Editing an antibody Fv against a Hypocreales 2-iminobutanoate/2-iminopropanoate deaminase

Target deaminase: MASRTPVFTKDAPAPMGGLLSQGIVANGFVFTSGAIAQDPTTGQVIDGDIEEHTHRCIKNLGAILEAAGSSLNDVIEVTIYMASSEKFARMNEVYKIYWGDVKPARTTVFMSELPPKTLLEMKCVGLVTR

Starting Fv, with heavy (HC) and light (LC) chains each numbered sequentially: VH: QVQLQQSGPELVRPGASVKMSCKASGYTFTDYFIHWVKQRPGQALEWIGMIFPYNDYPTLNQKFRGKATLNVDKSSNTAYMQLSSLTSEDSAVYYCARYGFSEMYWGQGTTLTVSS VL: DIQMTQSPASLSASVGETVTITCRASENILKYVTWYQQKQGKSPQLLVYNSKKLGEGVPSRFSGSGSGTQFSLKINSLQPEDFGGYFCQHDLYAVLTFGGGTKLEVK

Here is the predicted structure of the unmutated complex.
């Protein structure tokens, strides 16, 4: 019988008011919620531009993955949501720091709106290896 | 409070090299790119490049390749820029900066004078 | 790379006058223009971002306009503290480019 285990860590932004988990572990996979560039201690979206936001999003995902017994190196799928395509190339320059060889499957969607001050949102699926 | 404290003025001879510093405080140093900008007296600002302290990886304006070298020291929250083969054209104020909300936070600048 | 052409290079005006500074980009940069004030010997200070949004604490006599390739900074009813340097910047690409600057001097 398959089970669903919620993931929680103080090293990632707190979950929104009882509505969602930071991640769910099931069947050897971790499924993260969407991460935006929130500072995990203040809960506020950071300043900076697309480069800093991309880095912060991936760090927030990394913290969730570590708490689940996974890591950024265990990621198999990434979904990226951006407000527009204008800064896509700049986002990719930071993204490639984290995934060089054996790159995860990836989908990018450009949409009309994201939460205030948010430049992108990311989620991923990883293998639980620990 | 975000602060970028730059090293003091430099007076050097042509052909020499100089290394200047930018010490960051008030934020997580490894989470933000550090940009370097040149401003000659009475002239426009010129972007030299940036460095990501997280992985110590620089990106330079093509114009400054061979002239500028960017580094960081994570243990001291300090970014460095070295300028080589100095000429009078290198006499300028040099700023470090990082992005904030829709603006940059600037250091106070380091004045370099190259004098024969 | 995107070229930013700023005009005029210098401008003389009296307290109480209204002045306009312009910046032209060599290609469409949408709204991604920032205007700075720079006093001599000082670091740049934000005035306007995203073409027309006023920075925190910036007096309402400053306003920005434009999109695409043509942008303007307007200063209504100049005050003594408004004299100094002004320049535009774009940030669409990681490579930053800056306008040539405008020196605003008291007449």
């Amino acid at each position: 019988m398959a089970s669903r285990t919620p993931v929680f860590t103080k090293d990632a932004p707190a979950p929104m008011g009882g509505l969602l988990s930071q991640g769910i572990v099931a069947n050897g996979f971790v499924f993260t919620s969407g991460a935006i560039a929130q500072d995990p201690t203040t809960g506020q979206v950071i300043d900076g531009d697309i480069e800093e936001h991309t880095h912060r999003c991936i760090k927030n995902l990394g913290a969730i993955l570590e708490a689940a017994g996974s890591s950024l190196n265990d990621v198999i799928e990434v979904t990226i949501y951006m407000a527009s395509s204008e800064k896509f190339a700049r986002m990719n320059e930071v993204y490639k720091i984290y995934w060089g060889d054996v790159k995860p499957a990836r989908t990018t969607v450009f949409m009309s709106e994201l939460p205030p001050k948010t430049l992108l949102e990311m989620k991923c699926v990883g293998l639980v290896t620990r | 409070q975000v602060q970028l404290q730059q090293s003091g003025p430099e007076l050097v001879r042509p052909g020499a090299s100089v290394k200047m510093s930018c010490k960051a405080s008030g934020y997580t140093f490894t989470d933000y790119f550090i940009h370097w900008v040149k401003q000659r007296p009475g002239q426009a600002l010129e972007w030299i490049g940036m460095i990501f302290p997280y992985n110590d990886y620089p990106t330079l304006n093509q114009k400054f390749r061979g002239k500028a070298t960017l580094n960081v020291d994570k243990s001291s929250n300090t970014a460095y820029m070295q300028l080589s083969s100095l000429t009078s054209e290198d006499s300028a104020v040099y700023y470090c900066a990082r992005y904030g909300f829709s603006e940059m936070y600037w250091g106070q600048g380091t004045t370099l004078t190259v004098s024969s | 790379d995107i070229q930013m052409t700023q005009s005029p290079a210098s401008l003389s005006a009296s307290v109480g006058e209204t002045v306009t500074i312009t910046c032209r980009a060599s290609e469409n940069i949408l709204k991604y223009v920032t205007w700075y004030q720079q006093k001599q010997g000082k670091s740049p200070q934000l005035l306007v971002y995203n073409s027309k949004k006023l920075g925190e604490g910036v007096p309402s006599r400053f306003s920005g306009s434009g999109s695409g390739t043509q942008f303007s900074l307007k200063i209504n009813s100049l005050q003594p503290e408004d004299f100094g340097g002004y320049f535009c910047q774009h940030d669409l690409y990681a490579v930053l480019t800056f306008g040539g600057g405008t020196k605003l001097e008291v007449k």

All structures and binding outcomes here were computed, not measured.

1. The first design combined LC A94S and LC L96T. The alanine grazed target R90, and the leucine had no consistent contact. Against the starting design, the pair likely won on binding and was kept. LC S94 lightly touched target E51 and R90, while HC Y99 and G100 lost contact with target G48. A hydroxyl may suit those charged neighbours, but the contacts did not clearly explain the gain.

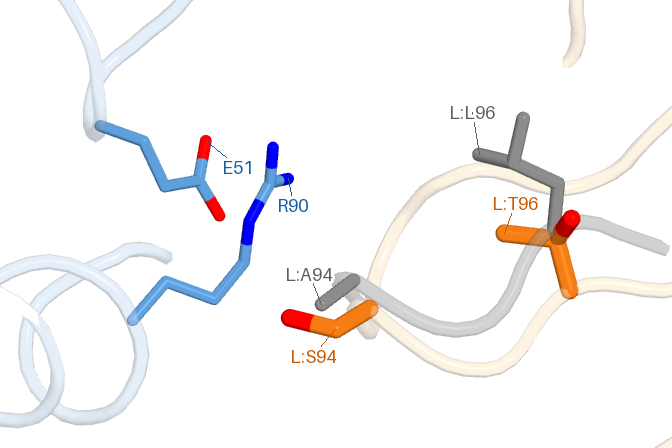
LC A94S and L96T with target E51 and R90, showing old side chains in gray, new ones in orange and target residues in blue. These views use one predicted model apiece and draw its polar contacts as dashes; the discussion ignores those that don't recur across predictions.

2. HC F33R and F101L replaced two rings, the first lying against target E51 and V94, the second against target D47 and K117. Predicted affinity increased, and both edits were carried forward. HC R33 kept a backbone hydrogen bond to target E52 and formed salt bridges with E51 and E52, while HC L101 bonded to target D47 through its backbone. Complementing the acidic pair plausibly helped, despite target R90 nearby.

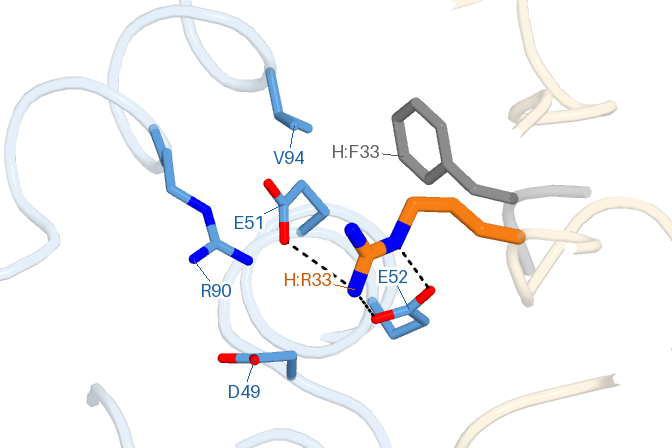
HC F33R with target D49, E51, E52, R90 and V94.

3. HC G100Y came with LC D91N. The glycine brushed target D47; the aspartate sat near target D49 and made backbone hydrogen bonds to K87 and R90. With these edits, the model fell far short of the best design so far. HC Y100 rested against target D47, but the binder shifted and the K87 bond disappeared. Bulk replacing a flexible glycine may have disturbed the loop.

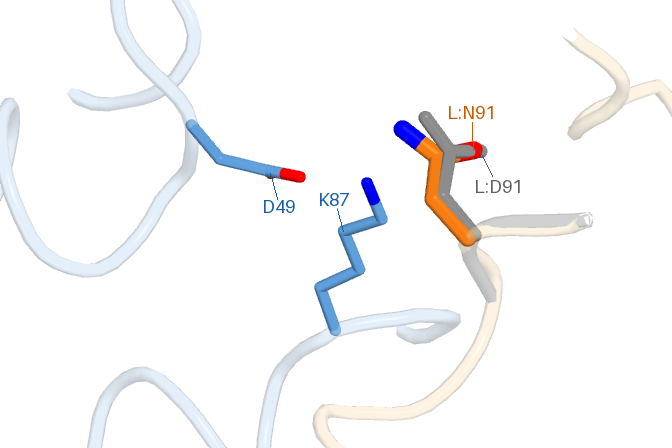
LC D91N with target D49 and K87.

4. Next were HC D31E and LC Y32F. The aspartate hydrogen-bonded to target H55 and formed salt bridges with R56 and K59; the tyrosine lay against target E86 and K87, hydrogen-bonding to E86. Against the best design so far, this likely lost heavily on binding. No reliable binding geometry emerged, so extra length at HC 31 and the missing hydroxyl were only candidate causes.

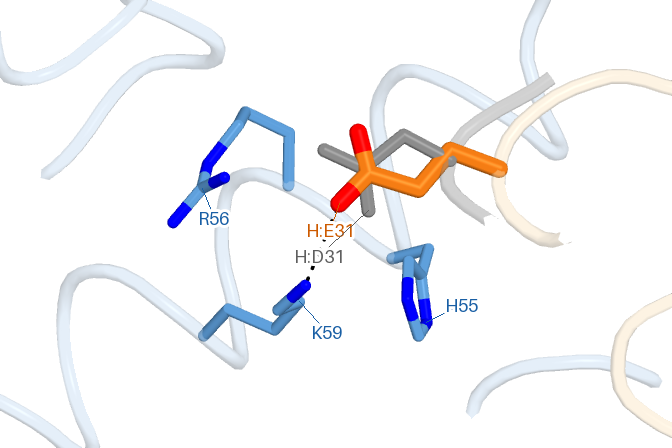
HC D31E with target H55, R56 and K59.

5. HC R33A replaced the arginine paired with target E51 and E52, and LC Y93F changed a tyrosine skimming target R90. Expected affinity dropped sharply. HC A33 retained only the backbone bond to target E52, LC F93 remained peripheral, and LC D91 lost its bond to target K87. Losing both packing and salt bridges at HC 33 seemed the likelier cause.

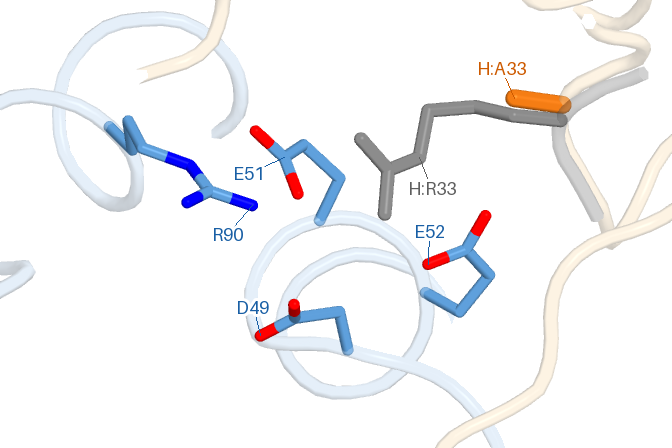
HC R33A with target D49, E51, E52 and R90.

6. HC Y54G changed a tyrosine resting on target H55 and Y98, while LC Y32F revisited the ring at target E86 and K87. This binder was predicted to underperform the best design so far by a wide margin. It could not be placed confidently, perhaps because glycine left nothing to cover the H55 and Y98 surface.

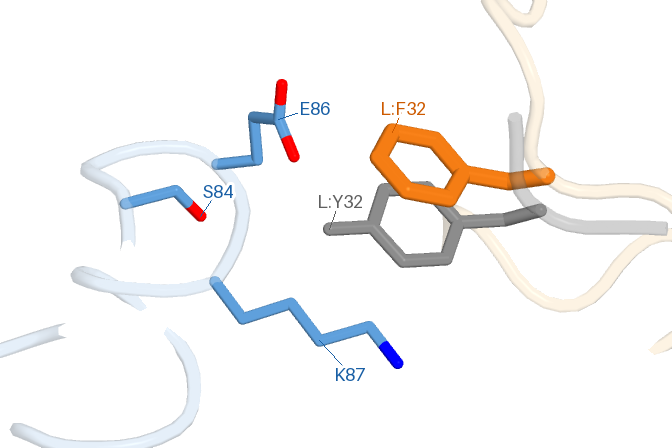
LC Y32F overlaid on the earlier pose, with target S84, E86 and K87.

7. This design combined HC R33Y, Y54G and E103D. The first two positions faced target E51/E52 and H55/Y98, and the glutamate made a backbone hydrogen bond to target D47 despite their like charges. It likely lost badly to the best design so far. The complex was too uncertain to assign blame, though removing a complementary charge and an aromatic contact together was plausibly costly.

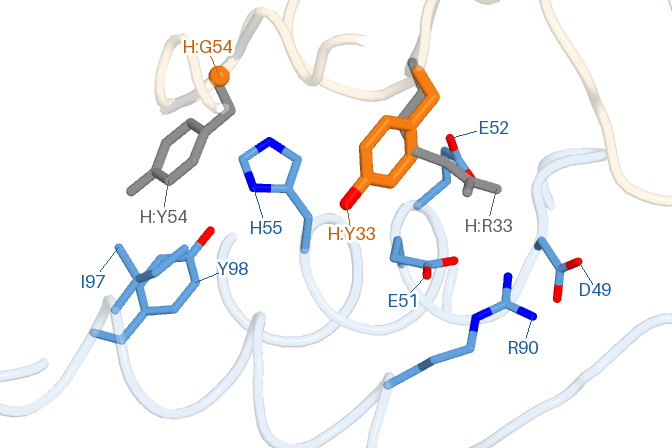
HC R33Y and Y54G overlaid on the earlier pose, with target D49, E51, E52, H55, R90, I97 and Y98.

8. HC D31N neutralized the aspartate facing target H55, R56 and K59, and LC Y93K changed the tyrosine at the edge of target R90. Predicted affinity stayed about level, and neither edit was kept. HC N31 gave up the salt bridges but hydrogen-bonded to target H55 and K59 and nestled against H55; LC K93 hardly touched the target. Size and hydrogen bonding may matter more than charge at HC 31.

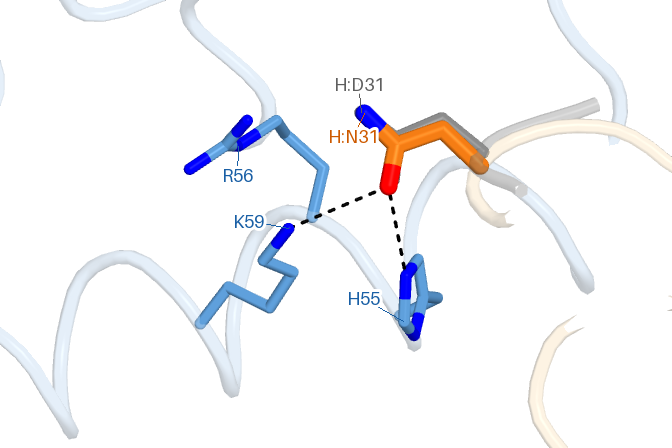
HC D31N with target H55, R56 and K59.

9. HC R33L replaced the partner of target E51 and E52, and HC S102L replaced a serine hydrogen-bonded to target D47. The modelled binder roughly matched the best design so far and was not adopted. HC L33 still lay against both glutamates, while HC L102 traded its side-chain hydrogen bond for packing against target D47 and K117. Packing at either position may have offset the lost polar contacts.

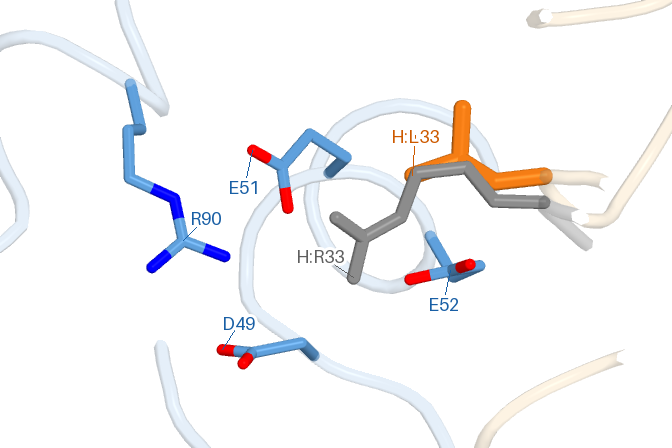
HC R33L with target D49, E51, E52 and R90.

10. HC R33E reversed the charge facing target E51 and E52, and HC Y99N replaced a tyrosine grazing target D47. Against the best design so far, the pair likely lost by a large margin. No dependable pose was found. Repulsion between the new glutamate and the target's two was a reasonable suspect.

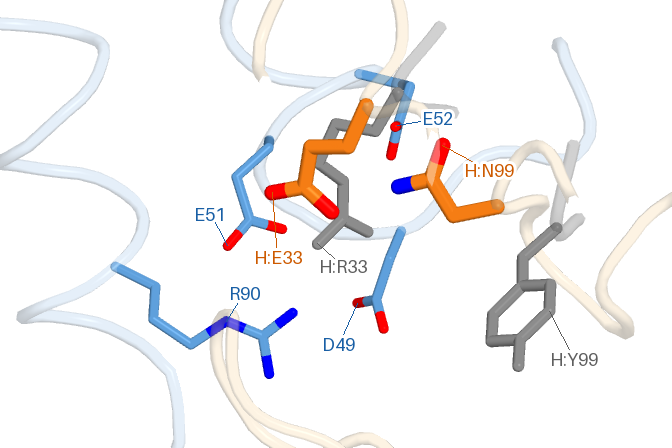
HC R33E and Y99N overlaid on the earlier pose, with target D49, E51, E52 and R90.

11. HC R33K offered target E51 and E52 a different cation, and LC S94D changed a serine lightly touching target E51 and R90. Computed affinity fell steeply, and the binder's placement was uncertain. Lysine may not reproduce arginine's broad hydrogen-bonding group, or the new aspartate may have repelled target E51.

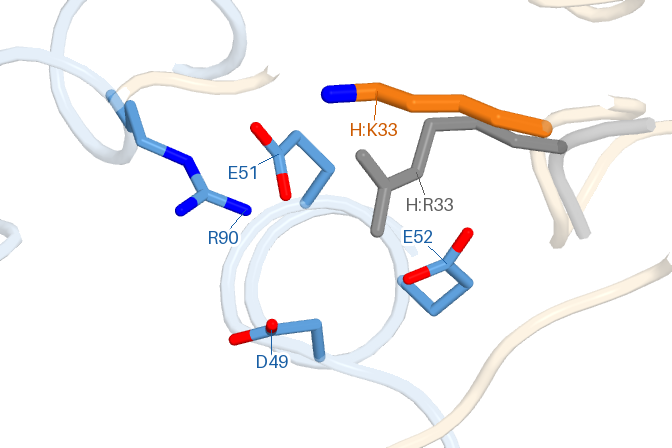
HC R33K overlaid on the earlier pose, with target D49, E51, E52 and R90.

12. HC Y54I and LC Y32F changed the tyrosines at target H55/Y98 and E86/K87, respectively. The binder was predicted to about equal the best design so far, which stayed in place. HC I54 covered target H55, I97 and Y98, and LC F32 kept its packing without the hydrogen bond. LC Y32F thus looked tolerable, pointing toward HC D31E and Y54G as the problems in designs 4 and 6.

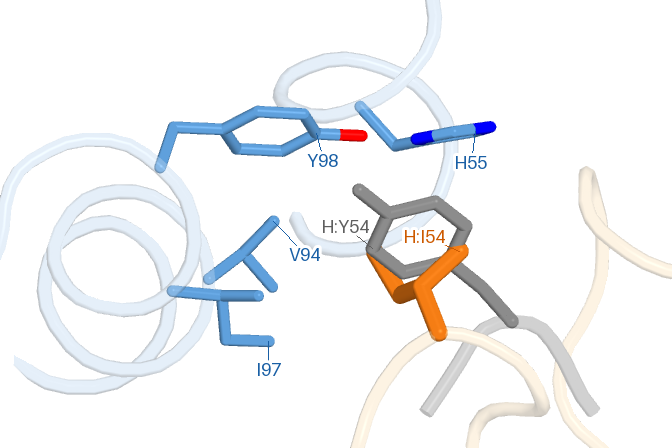
HC Y54I with target H55, V94, I97 and Y98.

13. HC D31E again lengthened the acid at target H55, R56 and K59, now with LC Y32W enlarging the ring at target E86 and K87. This likely lost heavily to the best design so far and gave no trustworthy pose. A second such result with glutamate suggested that HC 31 needs a short side chain, although tryptophan could also have interfered.

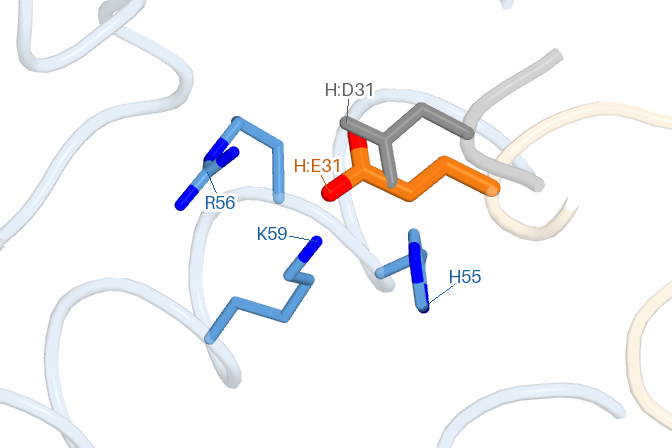
HC D31E overlaid on the earlier pose, with target H55, R56 and K59.

14. LC L30N replaced a leucine against target E86, and LC D91W replaced the aspartate near target D49, K87 and R90. Predicted affinity decreased greatly. LC N30 swapped packing for a hydrogen bond to target E86, and LC W91 kept the backbone bond to target R90 but not K87. As in design 3, removing the apparent repulsion with target D49 brought no net benefit, perhaps because the aspartate supports the loop's shape.

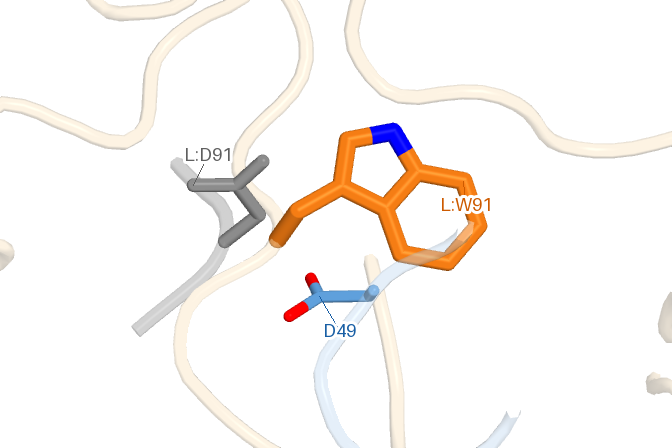
LC D91W with target D49.

15. HC F52M changed a ring against target E51 and H55, and LC L30Y changed the leucine at target E86. With both in place, the model trailed far behind the best design so far. Each new residue kept the same partners, but HC L101 lost a backbone bond to target D47 and HC D31 approached the like-charged target D39. These small differences did not readily explain so large a drop.

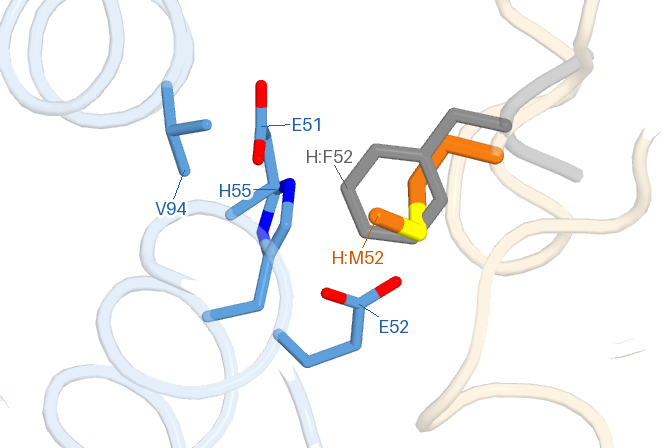
HC F52M with target E51, E52, H55 and V94.

16. HC D56G and M104S altered residues without stable target contacts, while LC Y93D replaced the tyrosine brushing target R90. Against the best design so far, the trio likely won on binding and was retained. LC D93 still only grazed R90, the other two made no steady contact, and HC F52 traded target E51 for I97. Attraction to R90 or altered loop shape might have helped, but the contacts left the cause open.

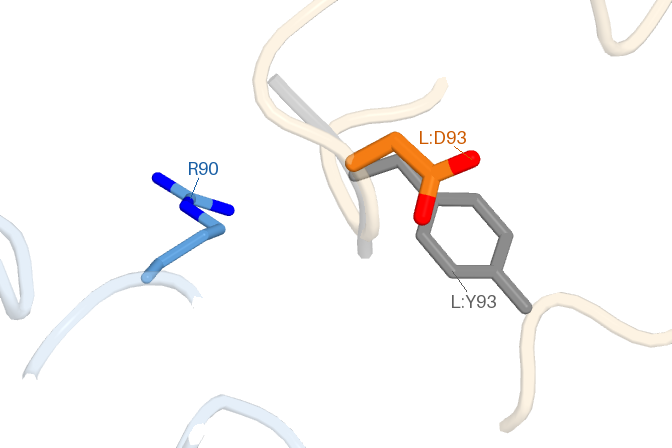
LC Y93D with target R90.

17. HC P58T and Y99L changed two residues that, at this stage, had no persistent target contact. Expected affinity rose, and both edits were kept. Neither new side chain engaged the target steadily, but HC R33 regained packing against target E52, lost in design 16, and LC L92 settled against target E86. The benefit was probably indirect, through loop positioning.

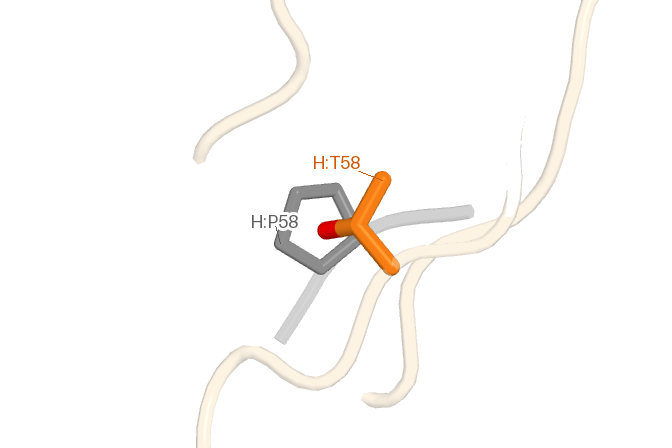
HC P58T, with no target residue close enough to draw.

Design 17 was the best overall, with predicted binding far better than the start. It carried HC F33R, D56G, P58T, Y99L, F101L and M104S, plus LC Y93D, A94S and L96T.

Final sequence: VH: QVQLQQSGPELVRPGASVKMSCKASGYTFTDYRIHWVKQRPGQALEWIGMIFPYNGYTTLNQKFRGKATLNVDKSSNTAYMQLSSLTSEDSAVYYCARLGLSESYWGQGTTLTVSS VL: DIQMTQSPASLSASVGETVTITCRASENILKYVTWYQQKQGKSPQLLVYNSKKLGEGVPSRFSGSGSGTQFSLKINSLQPEDFGGYFCQHDLDSVTTFGGGTKLEVK

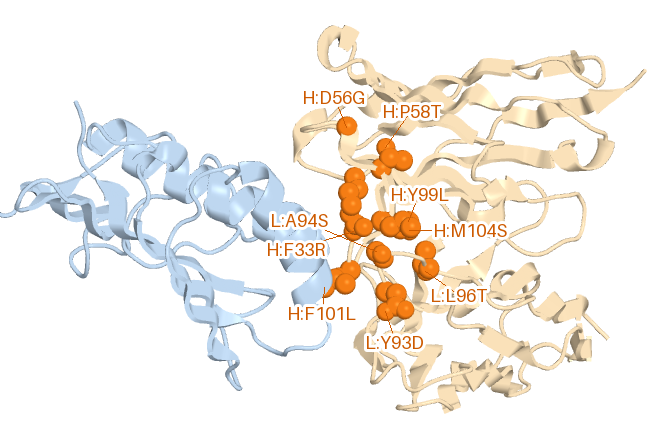
The final complex, with the target pale blue, the binder pale orange and side chains that differ from the start as orange spheres.

For this target, the predictions favor arginine at HC 33 against target E51 and E52, a short polar residue such as aspartate or asparagine at HC 31 against target H55 and K59, and a substantial side chain such as tyrosine or isoleucine at HC 54 over target H55, I97 and Y98. The favored interface also keeps HC F52 on target H55, hydrogen bonds from HC 102 and 103 to target D47, LC L30 and a tyrosine or phenylalanine at LC 32 against target E86, and LC D91 beside target K87 and R90.

The predictions argue against alanine, glutamate, lysine or tyrosine at HC 33, although leucine was tolerated there alongside HC S102L. They also discourage glutamate at HC 31, glycine at HC 54 and replacing LC D91 merely because it sits near another acid. Positions just outside the interface look worth exploring. Since every design combined edits, all of these single-position preferences remain inferences.